# Tuning a helical minibinder against a bacterial HMA domain-containing protein

The target, a bacterial HMA domain-containing protein or one domain of it: MGAEDYQILTASAMQNILVFKTNIQSEGDLHIVKQIMCAIGIEDWNVDRKDIDCVLRVVSNEFSETQMIAHVTAAGFVCEELE

The starting minibinder, 91 residues long: PSEEEIRRNAEAVGRRYFEVKGLFREVRAKGKRASPREKEEVRAELGEVLRNLHYYKNLTEEIPEMKERARFLDEKFQETKQSLRELRAMQ

The site combines hydrophobic and charged surfaces. Binder helix 1 meets target Y6 and L9 on a helix. Helix 2 crosses strands bearing target I17, V19, D48, V55, R57 and V59, while helix 3 reaches loops bearing target D51, D53, L82 and E83.

All structures and outcomes here are computed predictions, and none has been tested experimentally. Each variant is compared with the parent, meaning the best design so far. Residues belong to the binder unless marked as the target's.

## 1. N52->Y/N58->D

What happens when two helix 2 asparagines become tyrosine and aspartate? The variant is predicted to bind better and becomes the parent. N52 only grazes the target, whereas the larger Y52 rests against target A13 and I17. D58 keeps the hydrogen bond to target N46 and adds a salt bridge to target R57, despite the like charge of target D48 nearby. Either change could account for the gain.

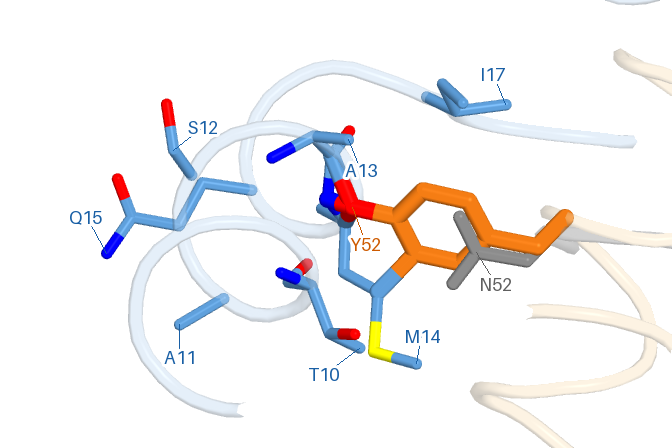
N52->Y near target A13 and I17, with the old side chain gray, the new one orange and target residues blue. Dashes in these pictures mark polar contacts in a single prediction; the text counts only contacts that most of the models share.

## 2. K57->F

How does phenylalanine fare in place of this helix 2 lysine? It ranks worse, so K57 stays. The lysine forms a salt bridge with target D48, and the variant cannot be placed reliably. An uncharged ring is probably a poor partner for that carboxylate.

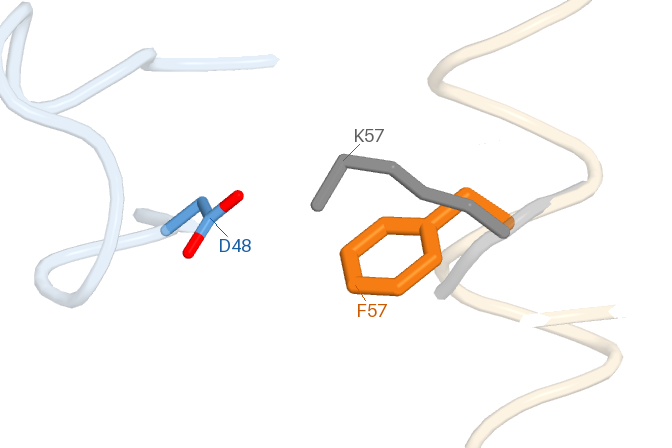
K57->F beside target D48.

## 3. L84->F

What does a larger hydrophobic side chain do here on helix 3? Computed binding goes down. L84 lies against target E83, but the phenylalanine's position is uncertain. The rigid ring may fit less well, although the contacts do not establish why.

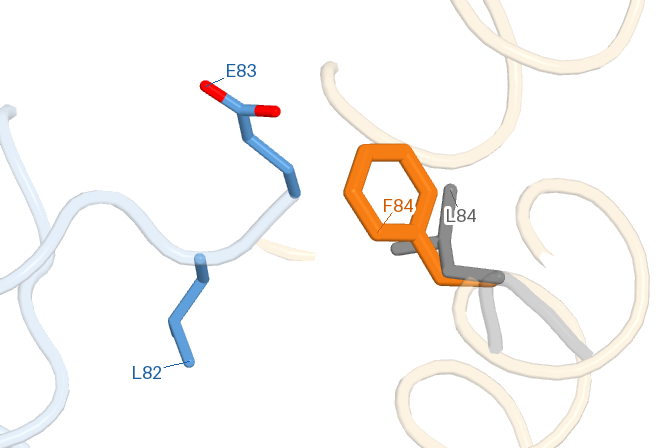
L84->F with target L82 and E83.

## 4. H54->W

What if this helix 2 histidine grows into tryptophan? The change is strongly disfavored by the calculation. H54 hydrogen-bonds to target D48 and sits against target V55 and R57. No dependable arrangement emerges with tryptophan, whose double ring may need more room than these strands leave.

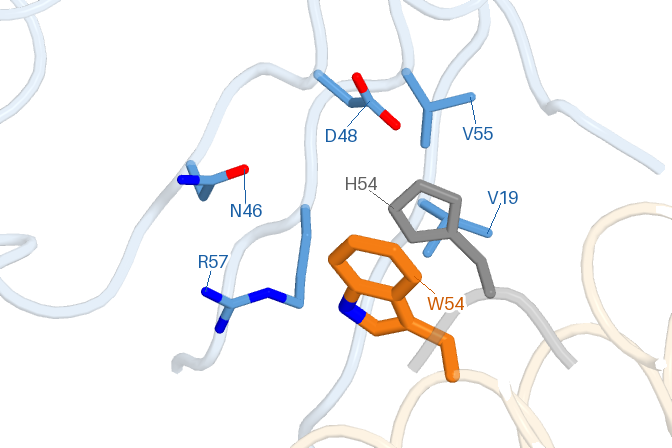
H54->W among target D48, V55 and R57.

## 5. R16->L/Y55->K/R85->V

How does the design respond to a change in each helix? It ranks far worse. In the parent, R16 contacts target Y6, Y55 covers target I17, R57 and V59, and R85 pairs with target D53. The variant's contacts are unresolved. Lysine at 55 would put a positive charge beside hydrophobic residues and an arginine, a plausible cost, though all three changes could contribute.

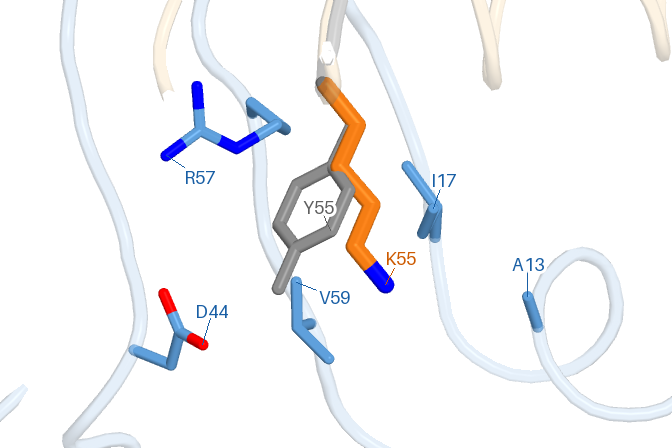
Y55->K laid onto the parent's pose, near target I17, R57 and V59.

## 6. Y52->M/F77->T/L84->N

What comes of methionine on helix 2 and two small polar residues on helix 3? Together they are expected to reduce affinity sharply. Y52 contacts target A13 and I17, F77 meets target V55 and L82, and L84 touches target E83. The variant has no clear binding mode, perhaps because so much nonpolar surface disappears at once.

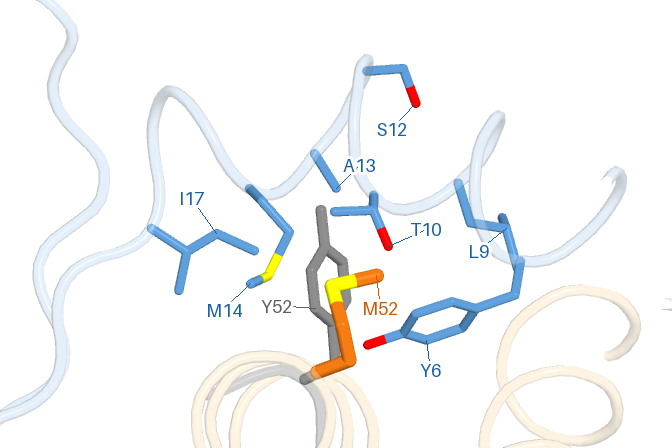
Y52->M near target L9, A13 and I17.

## 7. R51->Y/R85->L

What if arginines on helices 2 and 3 become tyrosine and leucine? The variant is predicted to bind far worse. R51 hydrogen-bonds to the backbone of target I17 and lies along target I17 and V19, while R85 forms a salt bridge with target D53. Neither replacement is placed with confidence. Removing two positive charges plausibly hurts against this acidic target.

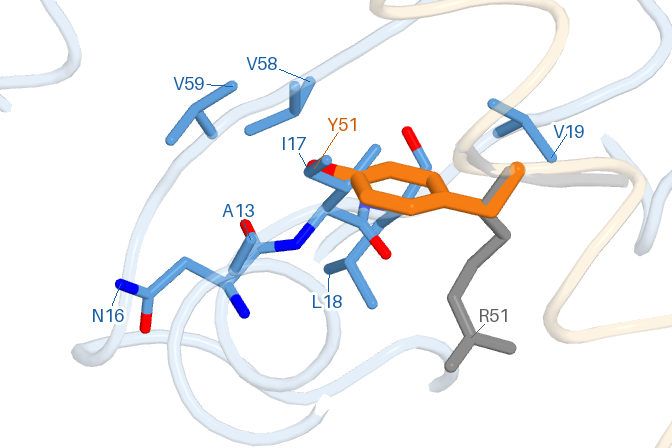
R51->Y overlaid on the parent's pose, with target I17, L18 and V19.

## 8. Y55->Q/D58->K

How do glutamine and lysine fare a turn apart on helix 2? Computed binding drops steeply. Glutamine lacks the ring that Y55 lays across target I17, R57 and V59, and lysine reverses the charge that pairs D58 with target R57. Lost packing and repulsion are likely causes, but there is no trustworthy structure to check them against.

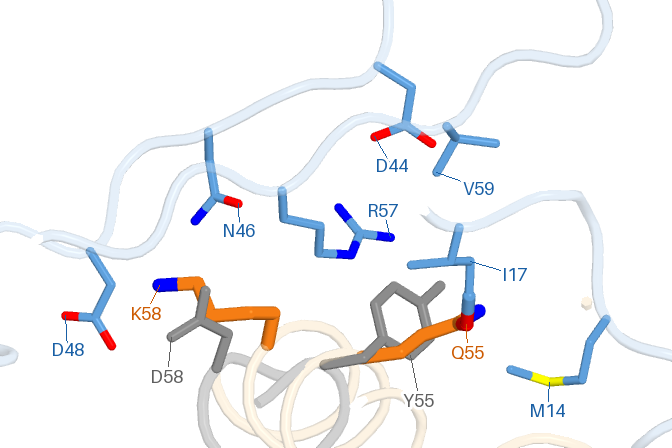
Y55->Q/D58->K with target I17, N46, R57 and V59.

## 9. L50->E

What does an acid do in place of this helix 2 leucine? The calculation disfavors it. L50 makes a hydrophobic contact with target L82, and the variant's docking is uncertain. Glutamate would probably have to shed water beside a leucine that offers its charge nothing in return.

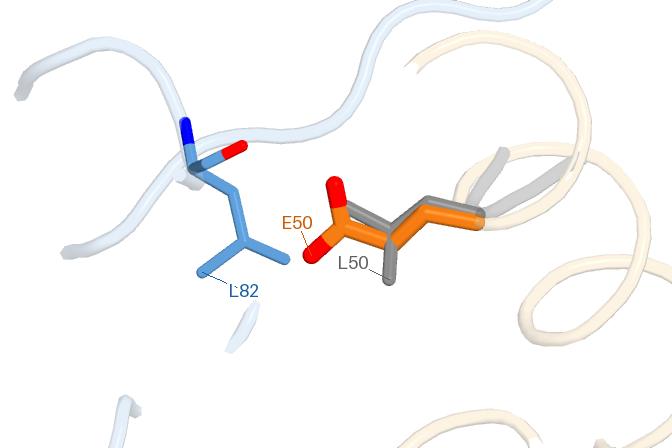
L50->E superimposed on the parent's pose, beside target L82.

## 10. H54->K/D58->T

What if helix 2 carries lysine at 54 and threonine at 58? This pair ranks far worse. It replaces the histidine that hydrogen-bonds to target D48 and the aspartate that engages target N46 and R57, and no reliable complex results. Adding a positive charge and removing a negative one near target R57 may be the difficulty.

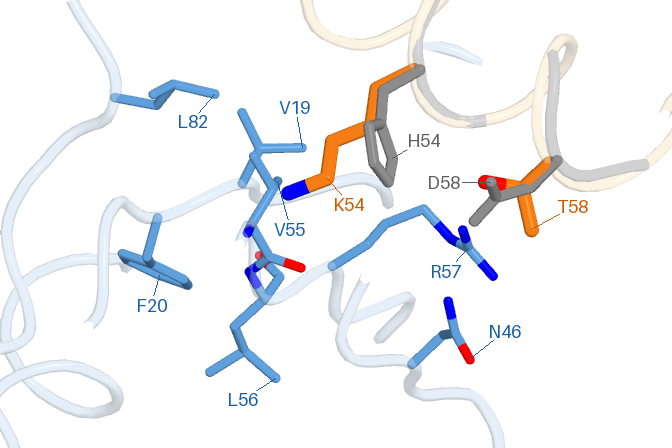
H54->K/D58->T laid onto the parent's pose, with target N46, V55 and R57.

## 11. R51->Q

How does glutamine compare with arginine at this helix 2 position? It is predicted to bind worse. Q51 keeps the backbone hydrogen bond and packing with target I17 but no longer reaches target V19. Elsewhere, Y52 loses its contact with target A13, while R85 gains a salt bridge to target E83. Arginine's length or charge seems to matter beyond the hydrogen bond.

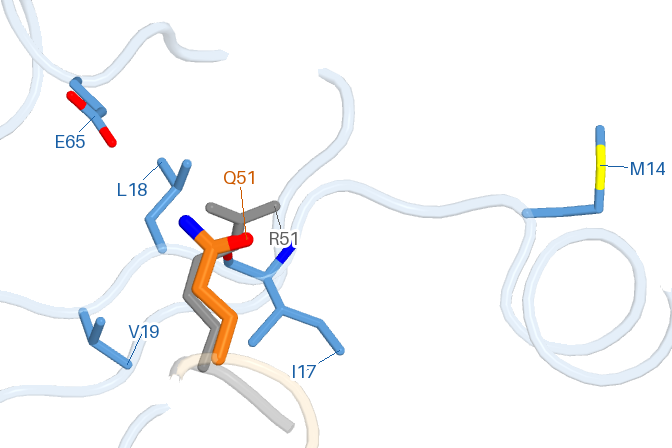
R51->Q near target I17, L18 and V19.

## 12. L50->R/R51->L

What happens when these helix 2 neighbors trade places? The swap is expected to reduce affinity greatly. Its geometry is unresolved, but it would put a charge where L50 meets target L82 and remove the side chain that hydrogen-bonds to the backbone of target I17. Since composition is unchanged, the placement of each group appears to be what counts.

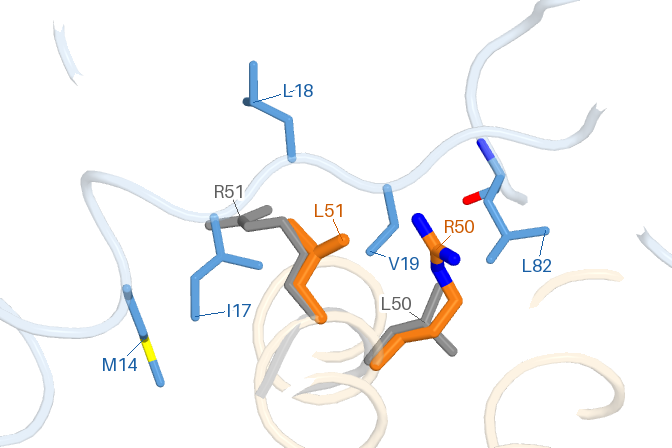
L50->R/R51->L overlaid on the parent's pose, with target I17, V19 and L82.

## 13. K57->R

What does exchanging one positive residue for another do on helix 2? Computed binding goes up markedly, and this variant becomes the parent. Binder R57 retains the salt bridge to target D48. Meanwhile, H54 gains a hydrogen bond to target R57, and D74 no longer sits close to the like charge of target D51. Arginine's flat guanidinium group may hold the carboxylate in a better geometry, though the contacts only partly explain so large a gain.

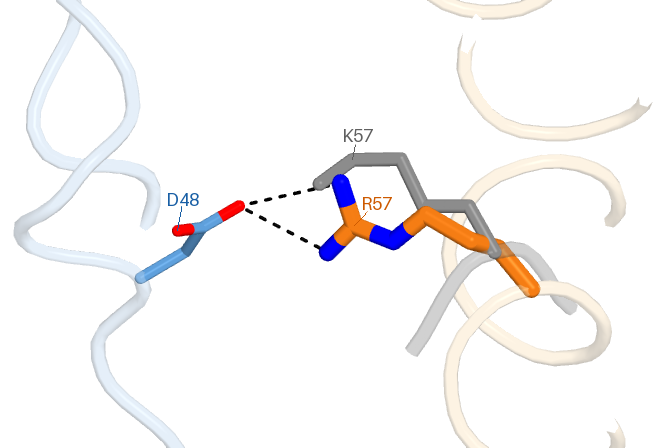
K57->R beside target D48.

## 14. L84->V/R88->L

What if two side chains near the end of helix 3 get shorter? The variant ranks far worse. V84 still contacts target E83, as L84 does, but L88 only brushes it and cannot make the hydrogen bond that R88 donates to its backbone. That bond is a likely factor, although neither change is tested alone.

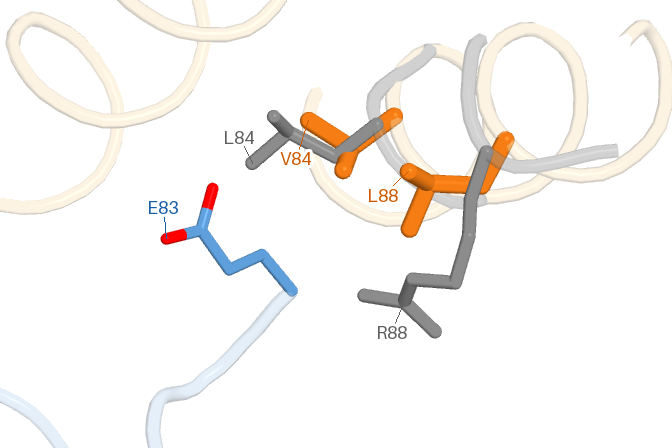
L84->V/R88->L beside target E83.

## 15. R43->M/R85->K

How do methionine and lysine fare in place of arginines on helices 2 and 3? They are disfavored by the calculation. Position 43 has no consistent target contact in either parent or variant. K85 rests against target E83 instead of pairing with target D53 as R85 does, and Y52 loses a contact with target L9. Either loss might contribute.

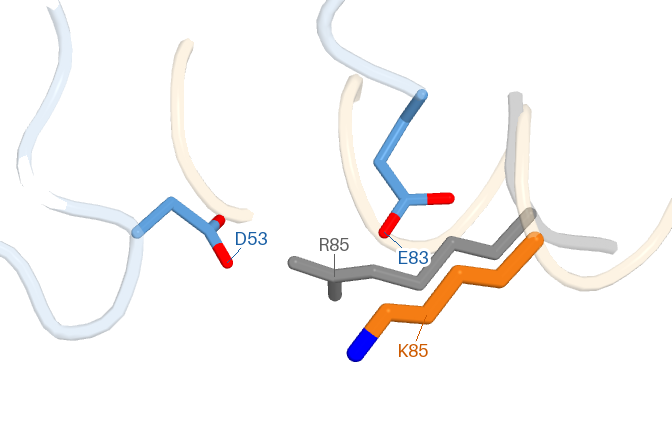
R85->K with target D53 and E83.

## 16. R16->K/E19->Q/D58->A

What follows from two conservative changes on helix 1 and an alanine on helix 2? The design is predicted to bind far worse. K16 keeps little of the contact between R16 and target Y6, and Q19 loses the one between E19 and target M1. A58 gives up the salt bridge to target R57 and scarcely reaches it. These losses may add up.

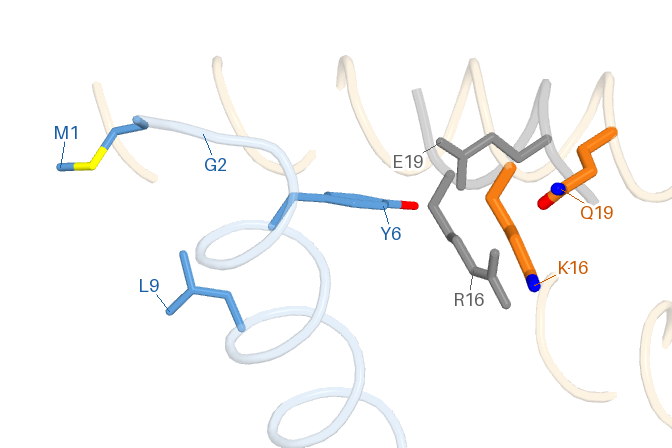
R16->K/E19->Q near target M1 and Y6.

## 17. R33->G/H54->A/L59->K

What about glycine in a loop, with alanine and lysine on helix 2? The combination is expected to enhance affinity and becomes the parent. Position 33 makes no lasting target contact before or after. A54 gives up histidine's packing and hydrogen bond, only skimming target V19 and R57. Unlike L59, K59 engages the target, forming a salt bridge with target D44. D58 also gains contact with target N46.

The new salt bridge, perhaps with relief of crowding at 54, may outweigh two like-charge approaches: K59 to target R57 and D74 to target D48. No single change can be credited.

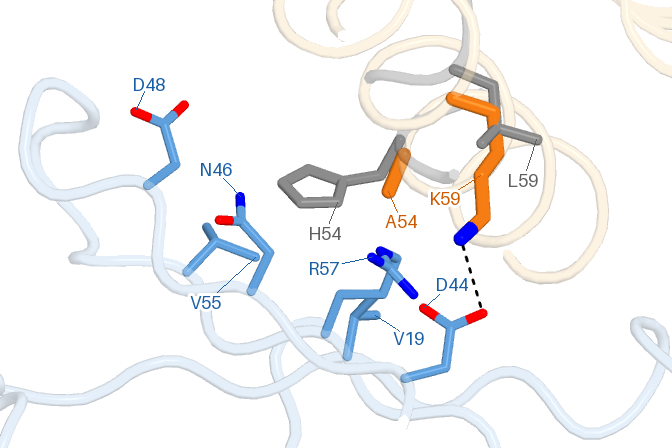
H54->A/L59->K with target V19, D44 and R57.

## 18. G33->R/Y52->N/D58->Q

What if loop position 33 and helix 2 position 52 revert while 58 becomes glutamine? Computed binding goes down. Y52 lies against target L9 and I17 and hydrogen-bonds to the backbone of target L9, whereas N52 bonds to target Y6. Q58 replaces the salt bridge to target R57 with a hydrogen bond. New contacts from R15, R16 and E48 to target M1, Y6 and T10, respectively, apparently do not compensate.

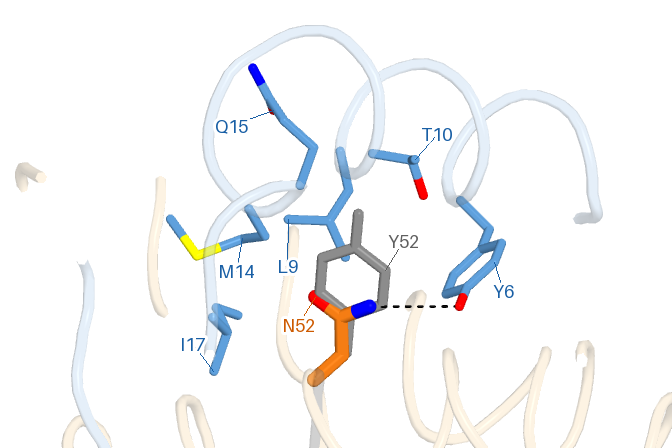
Y52->N near target Y6, L9 and I17.

## 19. A54->W

How does tryptophan fare at this helix 2 position in the current parent? It ranks far worse, so A54 stays. Alanine makes only glancing contact with target V19 and R57, yet the tryptophan variant cannot be docked convincingly. Its poor showing in two different parents suggests that light contact here does not mean room for a large ring.

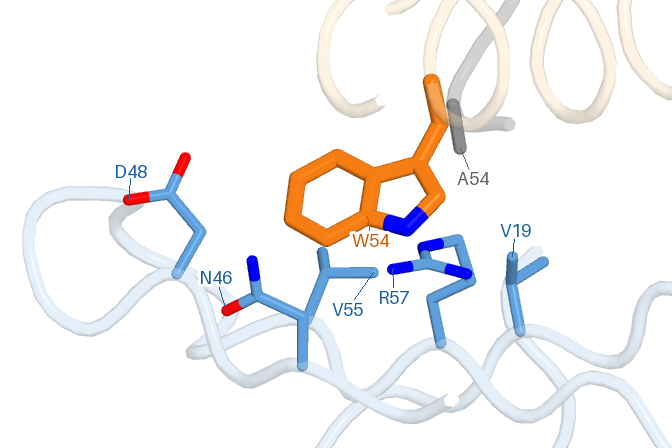
A54->W among target V19, V55 and R57.

## What this target wants from a binder

The best design overall is variant 17: PSEEEIRRNAEAVGRRYFEVKGLFREVRAKGKGASPREKEEVRAELGEVLRYLAYYRDKTEEIPEMKERARFLDEKFQETKQSLRELRAMQ

It carries R33->G/N52->Y/H54->A/K57->R/N58->D/L59->K, ranks far better than the start, and has a confidently predicted interface.

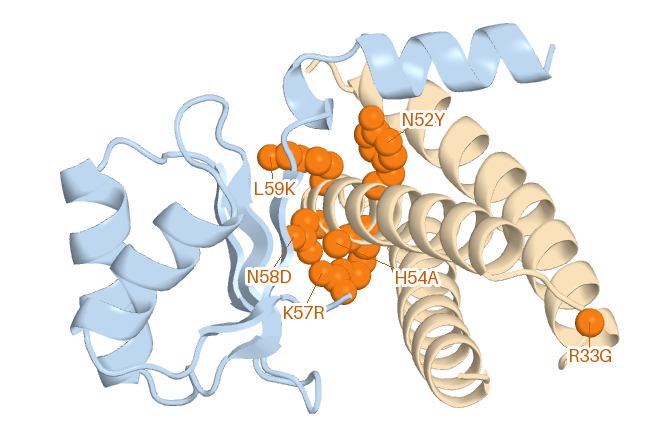
The final complex, with the target pale blue, the binder pale orange and side chains that differ from the start as orange spheres.

The predictions favor a hydrophobic center with matched charges around it. On helix 2, that means leucine at 50 against target L82, tyrosine at 52 against target L9 and I17, and tyrosine at 55 across target I17, R57 and V59. Arginine at 51 reaches both the backbone of target I17 and target E83. Binder R57, D58 and K59 complement target D48, R57 and D44, respectively, and arginine at 57 is the only gain traced to a single change.

On helix 3, the favored design sets F77 against target V55 and L82, Q78 and K81 against the acidic loop at target D51, and L84 and R88 against target E83. Helix 1 covers target L9 with V13 and R16 and pairs R15 with target D5. Several of these residues are never varied alone, or at all, so their individual importance is less certain.

The calculations disfavor tryptophan at 54, phenylalanine at 57 or 84, glutamate at 50 and glutamine at 51. Combinations that remove the rings at 52, 55 or 77, the acid at 58 or the arginine at 88 also rank worse, so the predictions favor keeping those side chains in place.